Fitting a nanobody to a ubiquitin-like protein from Cucurbita

How does a binder grip a surface where oily side chains lie right beside charged ones? It has to cover the first kind without taking water from the second and offering nothing in return. That is the problem on the ubiquitin domain-containing protein 7SL RNA2-like from Cucurbita, where strands bearing phenylalanine and isoleucine adjoin a loop rich in aspartate.

Here is the target sequence: MTTPPPSTTTTTPTTTTAAVMVATSGSSKNKLKVIVQPKFGNSKIPMEVSPTDNVGKLKKELQKLQQRLHFHLPPEGFFFIYDRDVMDEDRSFRWHGVAHSDSIEIFNGSVSGES

Here is our starting nanobody: QVQLQESGGGLVQAGGSLRLSCAASGRTFNIAFMGWYRQAPGKERELVATIYAKGRTDYADSVRGRFTIARDNAKNTVYLQMNSLNPEDTAVYYCNAGQLDYSTGTLKMYWGQGTQVTVSS

Computed backbone of the complex, before any changes:
Amino acid sequence: MTTPPPSTTTTTPTTTTAAVMVATSGSSKNKLKVIVQPKFGNSKIPMEVSPTDNVGKLKKELQKLQQRLHFHLPPEGFFFIYDRDVMDEDRSFRWHGVAHSDSIEIFNGSVSGES
Amino acid sequence: QVQLQESGGGLVQAGGSLRLSCAASGRTFNIAFMGWYRQAPGKERELVATIYAKGRTDYADSVRGRFTIARDNAKNTVYLQMNSLNPEDTAVYYCNAGQLDYSTGTLKMYWGQGTQVTVSS
Repeated sequence: MTTPPPSTTTTTPTTTTAAVMVATSGSSKNKLKVIVQPKFGNSKIPMEVSPTDNVGKLKKELQKLQQRLHFHLPPEGFFFIYDRDVMDEDRSFRWHGVAHSDSIEIFNGSVSGES
Repeated sequence: QVQLQESGGGLVQAGGSLRLSCAASGRTFNIAFMGWYRQAPGKERELVATIYAKGRTDYADSVRGRFTIARDNAKNTVYLQMNSLNPEDTAVYYCNAGQLDYSTGTLKMYWGQGTQVTVSS
């Protein structure tokens, strides 16, 4: 019923050798690999998500991981940008059309419109 | 850096319609969303509607089904079509916009000066 995620080749050639790999190997066909990009540039965090999970679960996973890895999340809060658009944390990755290996960017703060 | 100009407010009878416009000018790249808030006398400002860069819309429960937000990307203008107005919709309506600042990784918020909407019974 829902269309598959669009085949957007939002290719950012910014994947660097400094990227930190936090990925599970051997994922099933129901998993997506995404690259999470904090605002300070040389960290790229590969993550595996279920396309049907809400984006807010990624936020919780990143908060758990920051204590074990060499990156910092904004302490005052953050939100996600995908394809230059604000992600709705109550909607799934599939709903946003996230494709395999797409980048999800972290921005500081919160958006208006949340209540 | 971004200036917002509202227009279209005024006095209307209950059951009537108005269309608000908000034109953005200046450095209008990377606008992630635009929207409308309203503030009635003695009340907190509340979100009315938002339209995001890819066209997703969101509405307050009190206006869902009566108001429609739309954007014309070529004109950097957002519209609020307000139908079936009632006196409870009386307020100053403010346009806002959120701009992504990639150099700081933050969201810059801009506000218009507001336009009065008055709905008479």

Each chain is numbered sequentially, without an antibody numbering scheme. Every structure and binding outcome here comes from computation, not experiment.

Begin in the binder's CDR3, where Leu100 rests against the target's Phe79, Ile81 and Phe107. Could you say whether L100M is a favourable change? It is predicted to be highly unfavourable, and no reliable bound structure emerges. Methionine is hydrophobic too, so leucine's branched shape may matter.

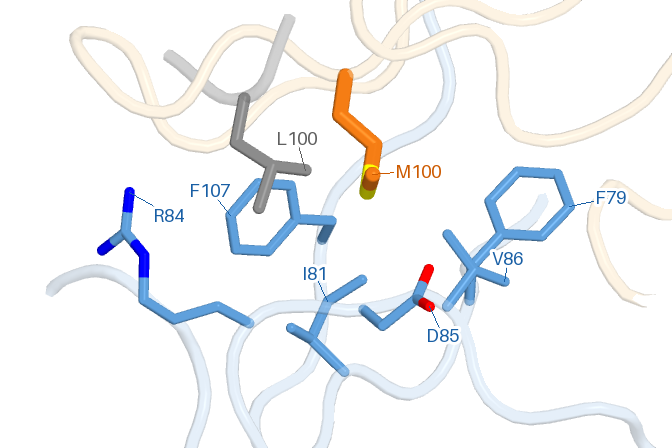
L100M near target Phe79, Ile81 and Phe107, with the old side chain in gray, the new one in orange and target residues in blue. Throughout, dashed lines are the polar contacts of just the one model drawn; the text counts only contacts that most of the models share.

The binder's Ala32 grazes target Asp85 and Val86, and its CDR1 neighbour Phe33 lies against target Val111. In CDR2, Arg56 hydrogen-bonds to the target's Val86 backbone, forms a salt bridge with Asp88 and touches Trp95. Which binds more tightly, a design with A32V, F33G and R56I, or the start? The start does, by a wide predicted margin. The variant cannot be placed with confidence. Isoleucine cannot make arginine's polar bonds, but any of these replacements could be responsible.

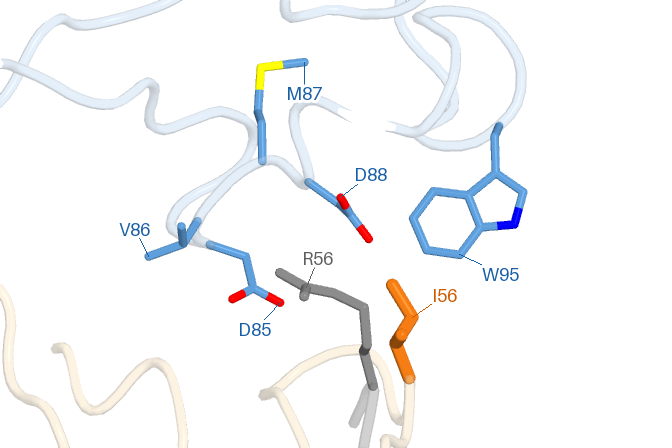
R56I beside target Val86, Asp88 and Trp95.

Take A32M alone, lengthening the CDR1 alanine that grazes target Asp85 and Val86. How does it rank against the start? The start appears far stronger in the prediction. No dependable complex forms, perhaps because a long side chain has no room beside that loop.

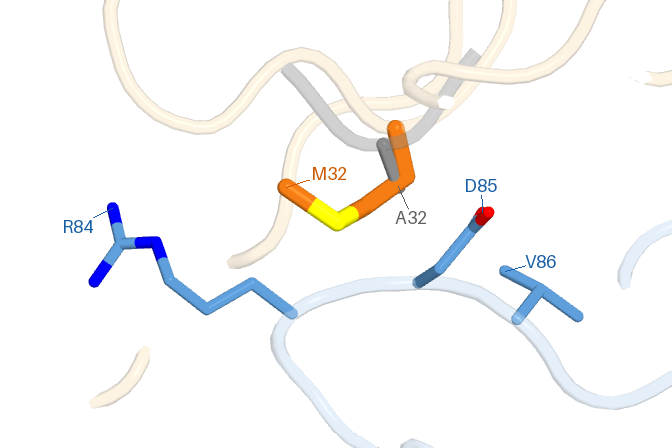
A32M beside target Arg84, Asp85 and Val86.

The binder's Tyr102, in CDR3, hydrogen-bonds to target Glu105 and leans on Phe107. With Y102F, plus A32S and F33H at the positions facing target Val86 and Val111, would the binder hold more firmly? No, it is expected to hold about as before. Phe102 loses the hydrogen bond but meets target Ile81, Arg84, Glu105 and Phe107. The binder's Ser32 and His33 make only light contact, and its Tyr37 loses a bond to the target's Gly113 backbone. Gains and losses may cancel, and we keep the start.

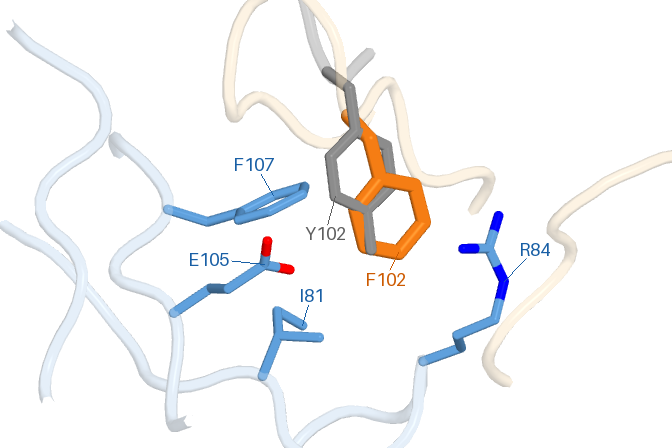
Y102F among target Ile81, Arg84, Glu105 and Phe107.

What is the outcome of A32Y, which puts an aromatic ring where the binder's alanine skims target Asp85 and Val86? A large reduction in predicted binding. There is no trustworthy structure to inspect, but crowding is again a reasonable inference.

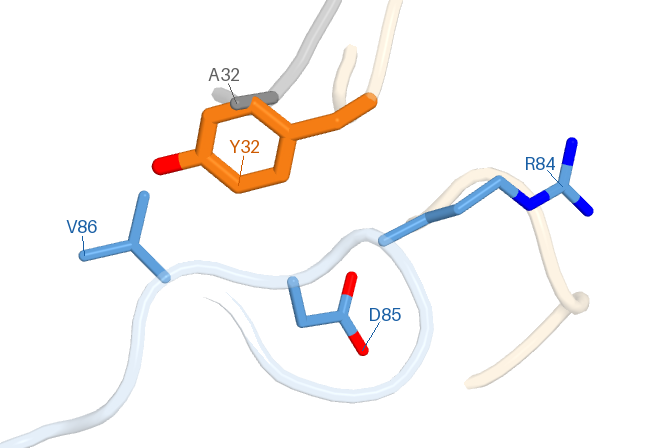
A32Y next to target Arg84, Asp85 and Val86.

Is F33Q favourable, trading the binder's ring against target Val111 for an amide? It is computed to be neutral, and we leave it behind. Gln33 settles against target Val86, while binder Tyr52 moves from Val86 to target Trp95. The binder's Arg56 gains a bond to the Trp95 backbone, but its Tyr37 loses the one to target Gly113. A ring at position 33 seems dispensable.

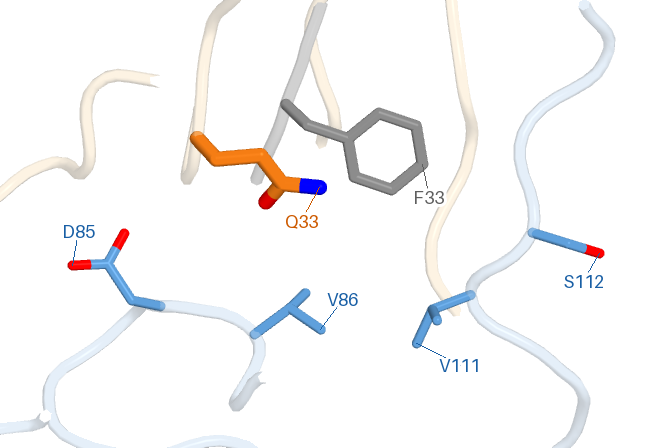
F33Q near target Val86 and Val111.

Now combine F33Y, Y52F and Y102N, altering the binder rings that meet target Val111, Val86, and Glu105 with Phe107, respectively. Does this design or the start bind more tightly? The prediction strongly favours the start and finds no convincing placement for the variant. Losing the ring over Phe107 could be costly, though we cannot separate the three effects.

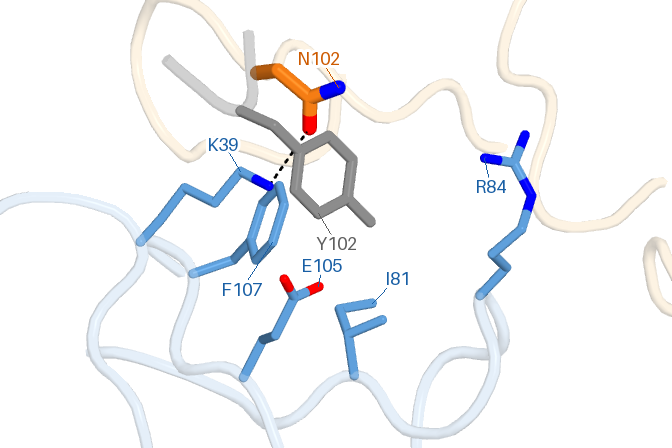
Y102N near target Glu105 and Phe107.

The binder's Thr50, in CDR2, has no lasting contact with the target, and T50V swaps its hydroxyl for a methyl group. Which ranks higher, variant or start? The start is modelled as stronger. Valine makes no lasting contact either, so the contacts do not explain the loss.

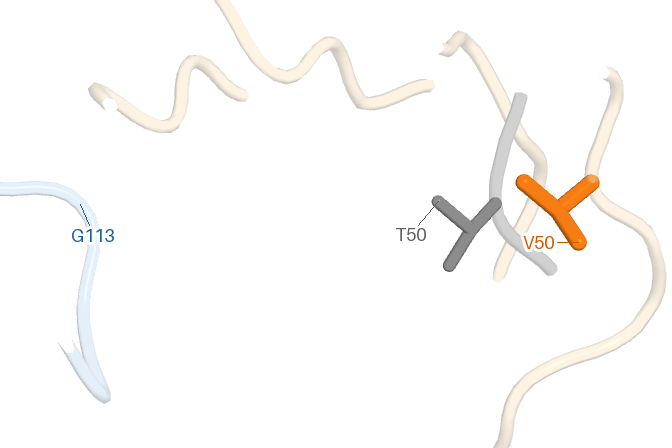
T50V with target Gly113.

Would F33L, a smaller hydrophobic side chain where the binder's ring meets target Val111, give a firmer hold? Yes, the predicted hold is firmer, and this becomes the best design so far. Leu33 only brushes Val111, so added contact at this position is not the explanation. Perhaps leucine lets its neighbours settle more comfortably. We carry F33L forward.

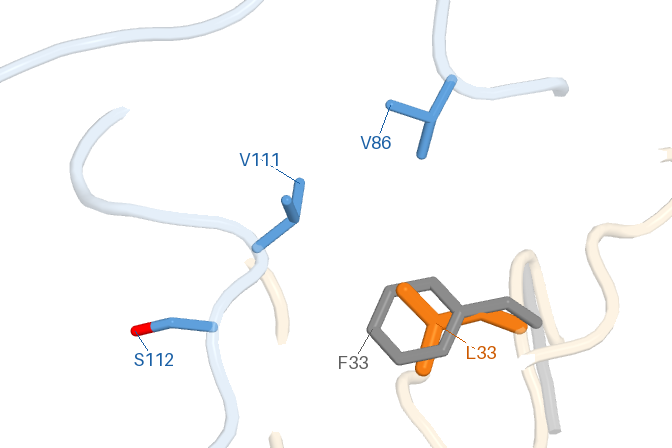
F33L near target Val86, Val111 and Ser112.

In this design, binder Tyr102 still bonds to target Glu105 and lies against Phe107, and its backbone bonds to target Lys39. What does Y102K do? Predicted binding falls sharply, leaving no credible bound arrangement. Lysine might seem a natural partner for glutamate, but it probably cannot stand in for a flat ring against Phe107.

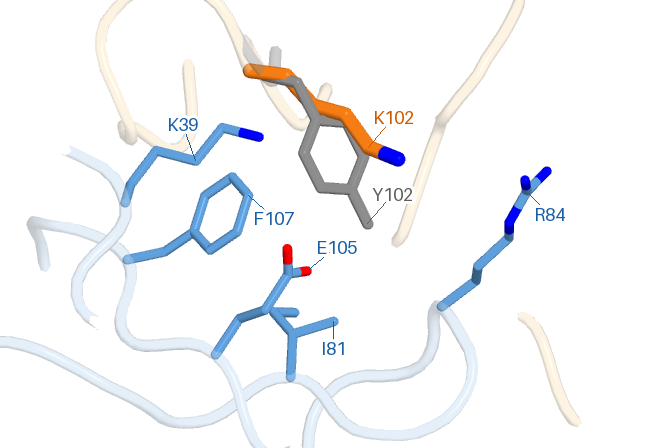
Y102K near target Lys39, Glu105 and Phe107.

The binder's Lys54 forms a salt bridge with target Asp83, its Arg56 holds target Asp88 and the Val86 backbone, and its Asp101 skims target Phe107. Are K54R, R56Y and D101S favourable together? No, they are computed to be very unfavourable, and the binder's position becomes uncertain. Removing the charge opposite Asp88 is a plausible cause, though this design does not isolate it.

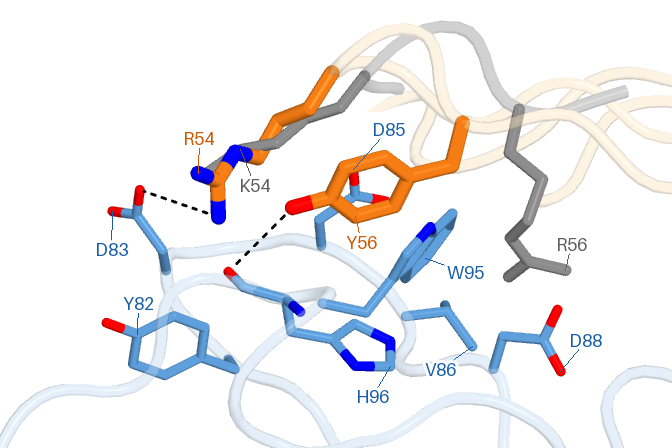
R56Y and K54R near target Asp83, Asp85, Val86 and Asp88.

R56K alone keeps a positive charge where the binder meets target Asp88 and the Val86 backbone. Compare it with the best design so far: which binds more tightly? The arginine version, by a large predicted margin. Lys56 still touches Asp88 but makes neither the salt bridge nor the hydrogen bond, and binder Ala53 loses its backbone bond to target Asp85. Charge alone seems insufficient, probably because arginine's broad, flat tip can serve both partners at once.

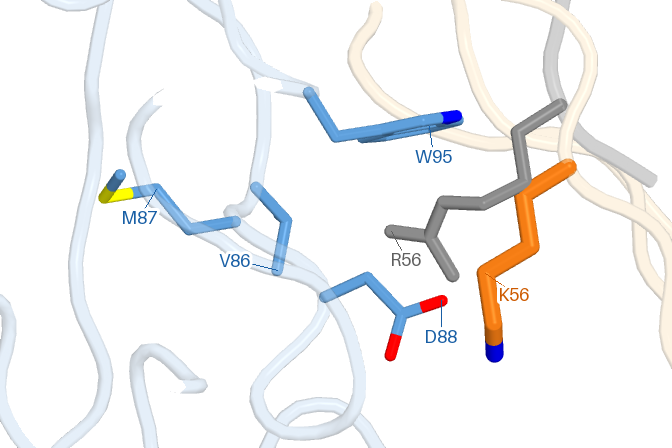
R56K beside target Val86 and Asp88.

In CDR3, Leu100 now sits against target Ile81, Arg84 and Phe107, Asp101 grazes that same phenylalanine, and Tyr102 bonds to target Glu105. Where would you rank a design with L100I, D101Y and Y102F? The prediction puts it far below the best design so far. The binder shifts: Ile100 reaches target Asp85 and Val86, Tyr101 adds little, and Phe102 lacks the Glu105 bond. Binder Asp58 also ends up near target Asp88 and Asp90, where like charges may repel. No single replacement can take the blame.

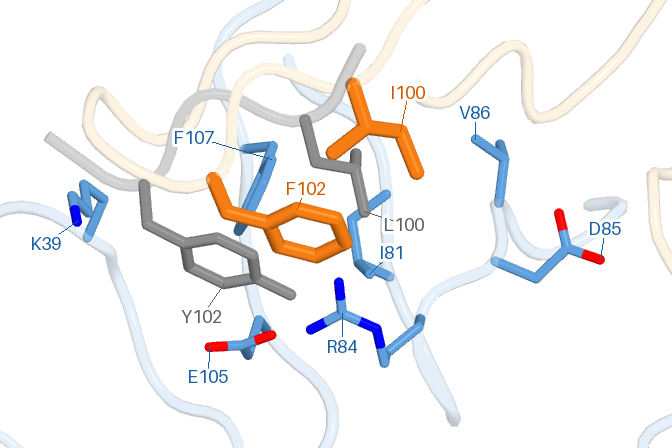
Y102F and L100I among target Ile81, Arg84, Glu105 and Phe107.

The binder's Ala53 and Gly105 make backbone hydrogen bonds to target Asp85 and Asn108, respectively, while its Met109 just reaches target Gly113. Would A53V, G105A and M109Y together hold the target more firmly? Yes, in the prediction, and all three join F33L in the best design so far. In CDR2, Val53 lies against Asp85 in place of the hydrogen bond. In CDR3, Ala105 keeps its bond and adds contact with target Lys39 and Phe107, while Tyr109 covers target Ser112 and Gly113 and bonds to the Ser112 backbone. Filling out the edges of the interface probably helps, though we cannot divide the credit.

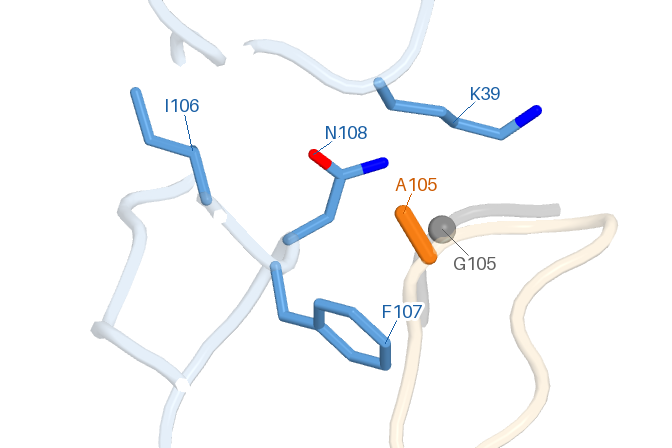
G105A beside target Lys39, Phe107 and Asn108.

What follows from L100K, at the binder leucine that touches target Ile81, Arg84 and Phe107? A steep drop in predicted binding, with no well-defined complex. A positive charge probably sits poorly between oily side chains and an arginine.

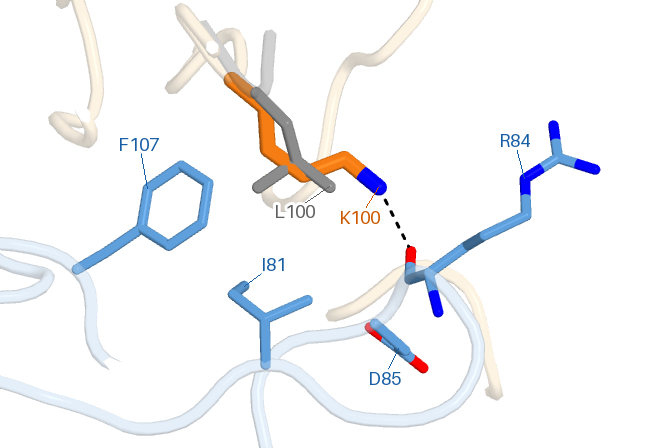
L100K near target Ile81, Arg84 and Phe107.

The binder's Val53 rests against target Asp85. Would you call V53K, which offers that acid an opposite charge, favourable? It is predicted to be strongly unfavourable. Lys53 only grazes target Arg84 and Asp85, forming no salt bridge, and binder Arg56 loses its bond to target Val86. A compact side chain seems to fit better, and Arg84 may repel the lysine.

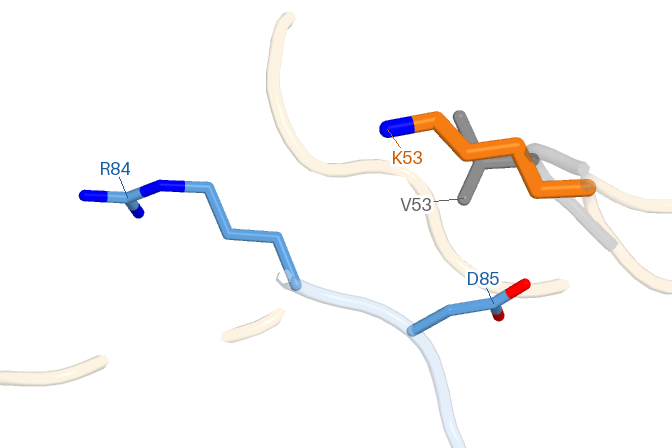
V53K beside target Arg84 and Asp85.

Leu107, in CDR3, covers target Phe79 and Val111. Which binds more tightly, L107M or the best design so far? Neither, as they look equivalent in the computation, and leucine stays. Methionine keeps the Phe79 contact and gives up Val111, suggesting some latitude in hydrophobic shape here.

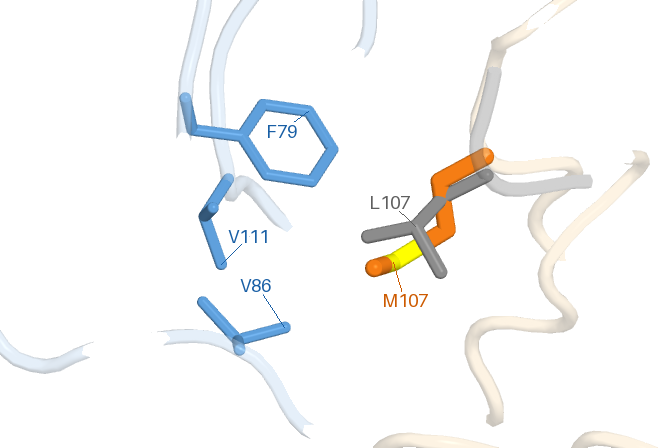
L107M near target Phe79 and Val111.

The binder's Ala32 now lightly touches target Arg84, Asp85 and Val86. How does A32Q rank against the best design so far? Its modelled binding is far weaker. Gln32 does hydrogen-bond to Asp85 and to the Arg84 and Val86 backbones, and binder Lys54 gains a salt bridge to Asp85. But Lys54 loses its packing against target Asp83, binder Arg56 its Val86 bond, and binder Leu100 its Arg84 contact. The larger side chain apparently wins its bonds at its neighbours' expense.

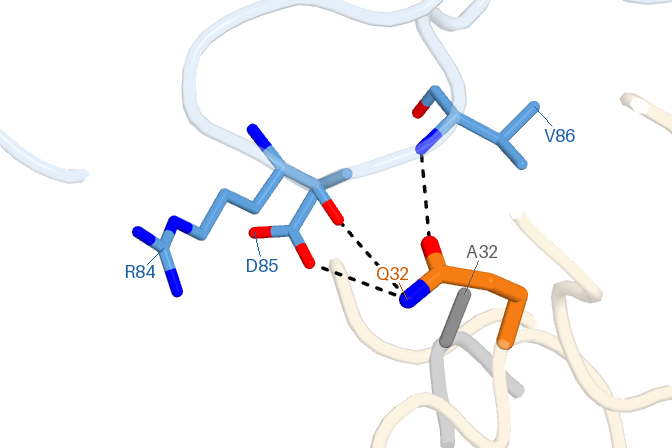
A32Q beside target Arg84, Asp85 and Val86.

Would L100V, shortening the binder side chain that spans target Ile81, Arg84 and Phe107, give a firmer hold? No, the expected hold is much looser. Val100 reaches only Phe107, and binder Arg56 loses its bond to target Val86. Taken with the other replacements here, this suggests that leucine's reach, shape and lack of charge all count.

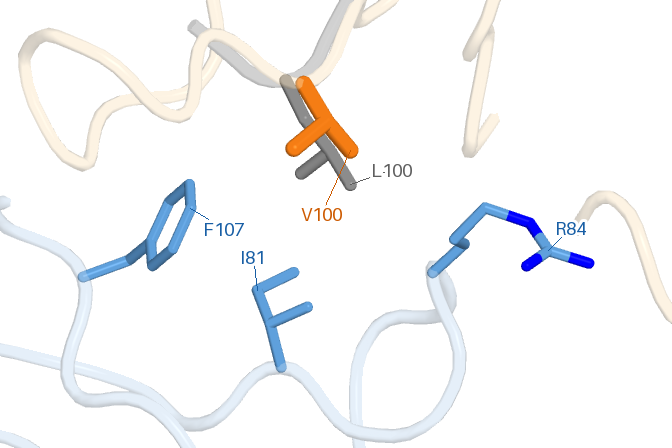
L100V near target Ile81, Arg84 and Phe107.

The best design overall carries F33L, A53V, G105A and M109Y. It is predicted to bind far better than the start, with a confidently modelled interface.

Here is its sequence: QVQLQESGGGLVQAGGSLRLSCAASGRTFNIALMGWYRQAPGKERELVATIYVKGRTDYADSVRGRFTIARDNAKNTVYLQMNSLNPEDTAVYYCNAGQLDYSTATLKYYWGQGTQVTVSS

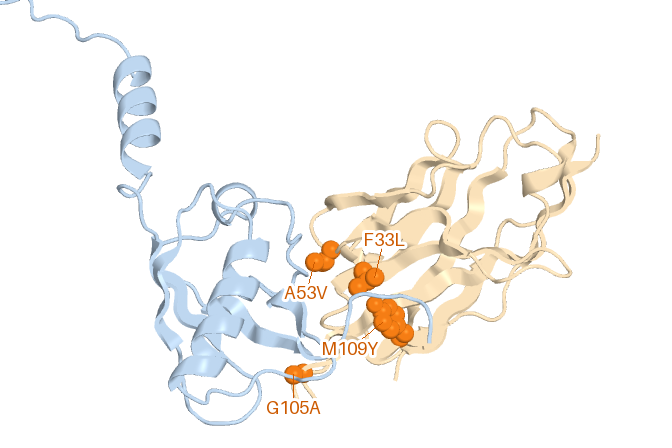
The whole final complex, with the target in pale blue, the binder in pale orange and the side chains from F33L, A53V, G105A and M109Y as orange spheres.

So what does this target want from a binder? Over its strands, the predictions favour hydrophobic side chains from CDR3: Leu100 against target Ile81 and Phe107, Tyr102 against Phe107 with a bond to target Glu105, and leucine or methionine at 107 over target Phe79. Along the acidic loop, they favour keeping binder Lys54 opposite Asp83, and especially binder Arg56, which joins Asp88 to the Val86 backbone. Around these, they favour the binder's Leu33 and, as a group, Val53, Ala105 and Tyr109.

They argue against bulk at binder position 32, valine at 50, any of the tested substitutes for Leu100, and lysine at 53, 56 or 102, even with a target acid nearby. On this surface, a new charge or hydrogen bond is not expected to help if it unsettles the contacts already in place.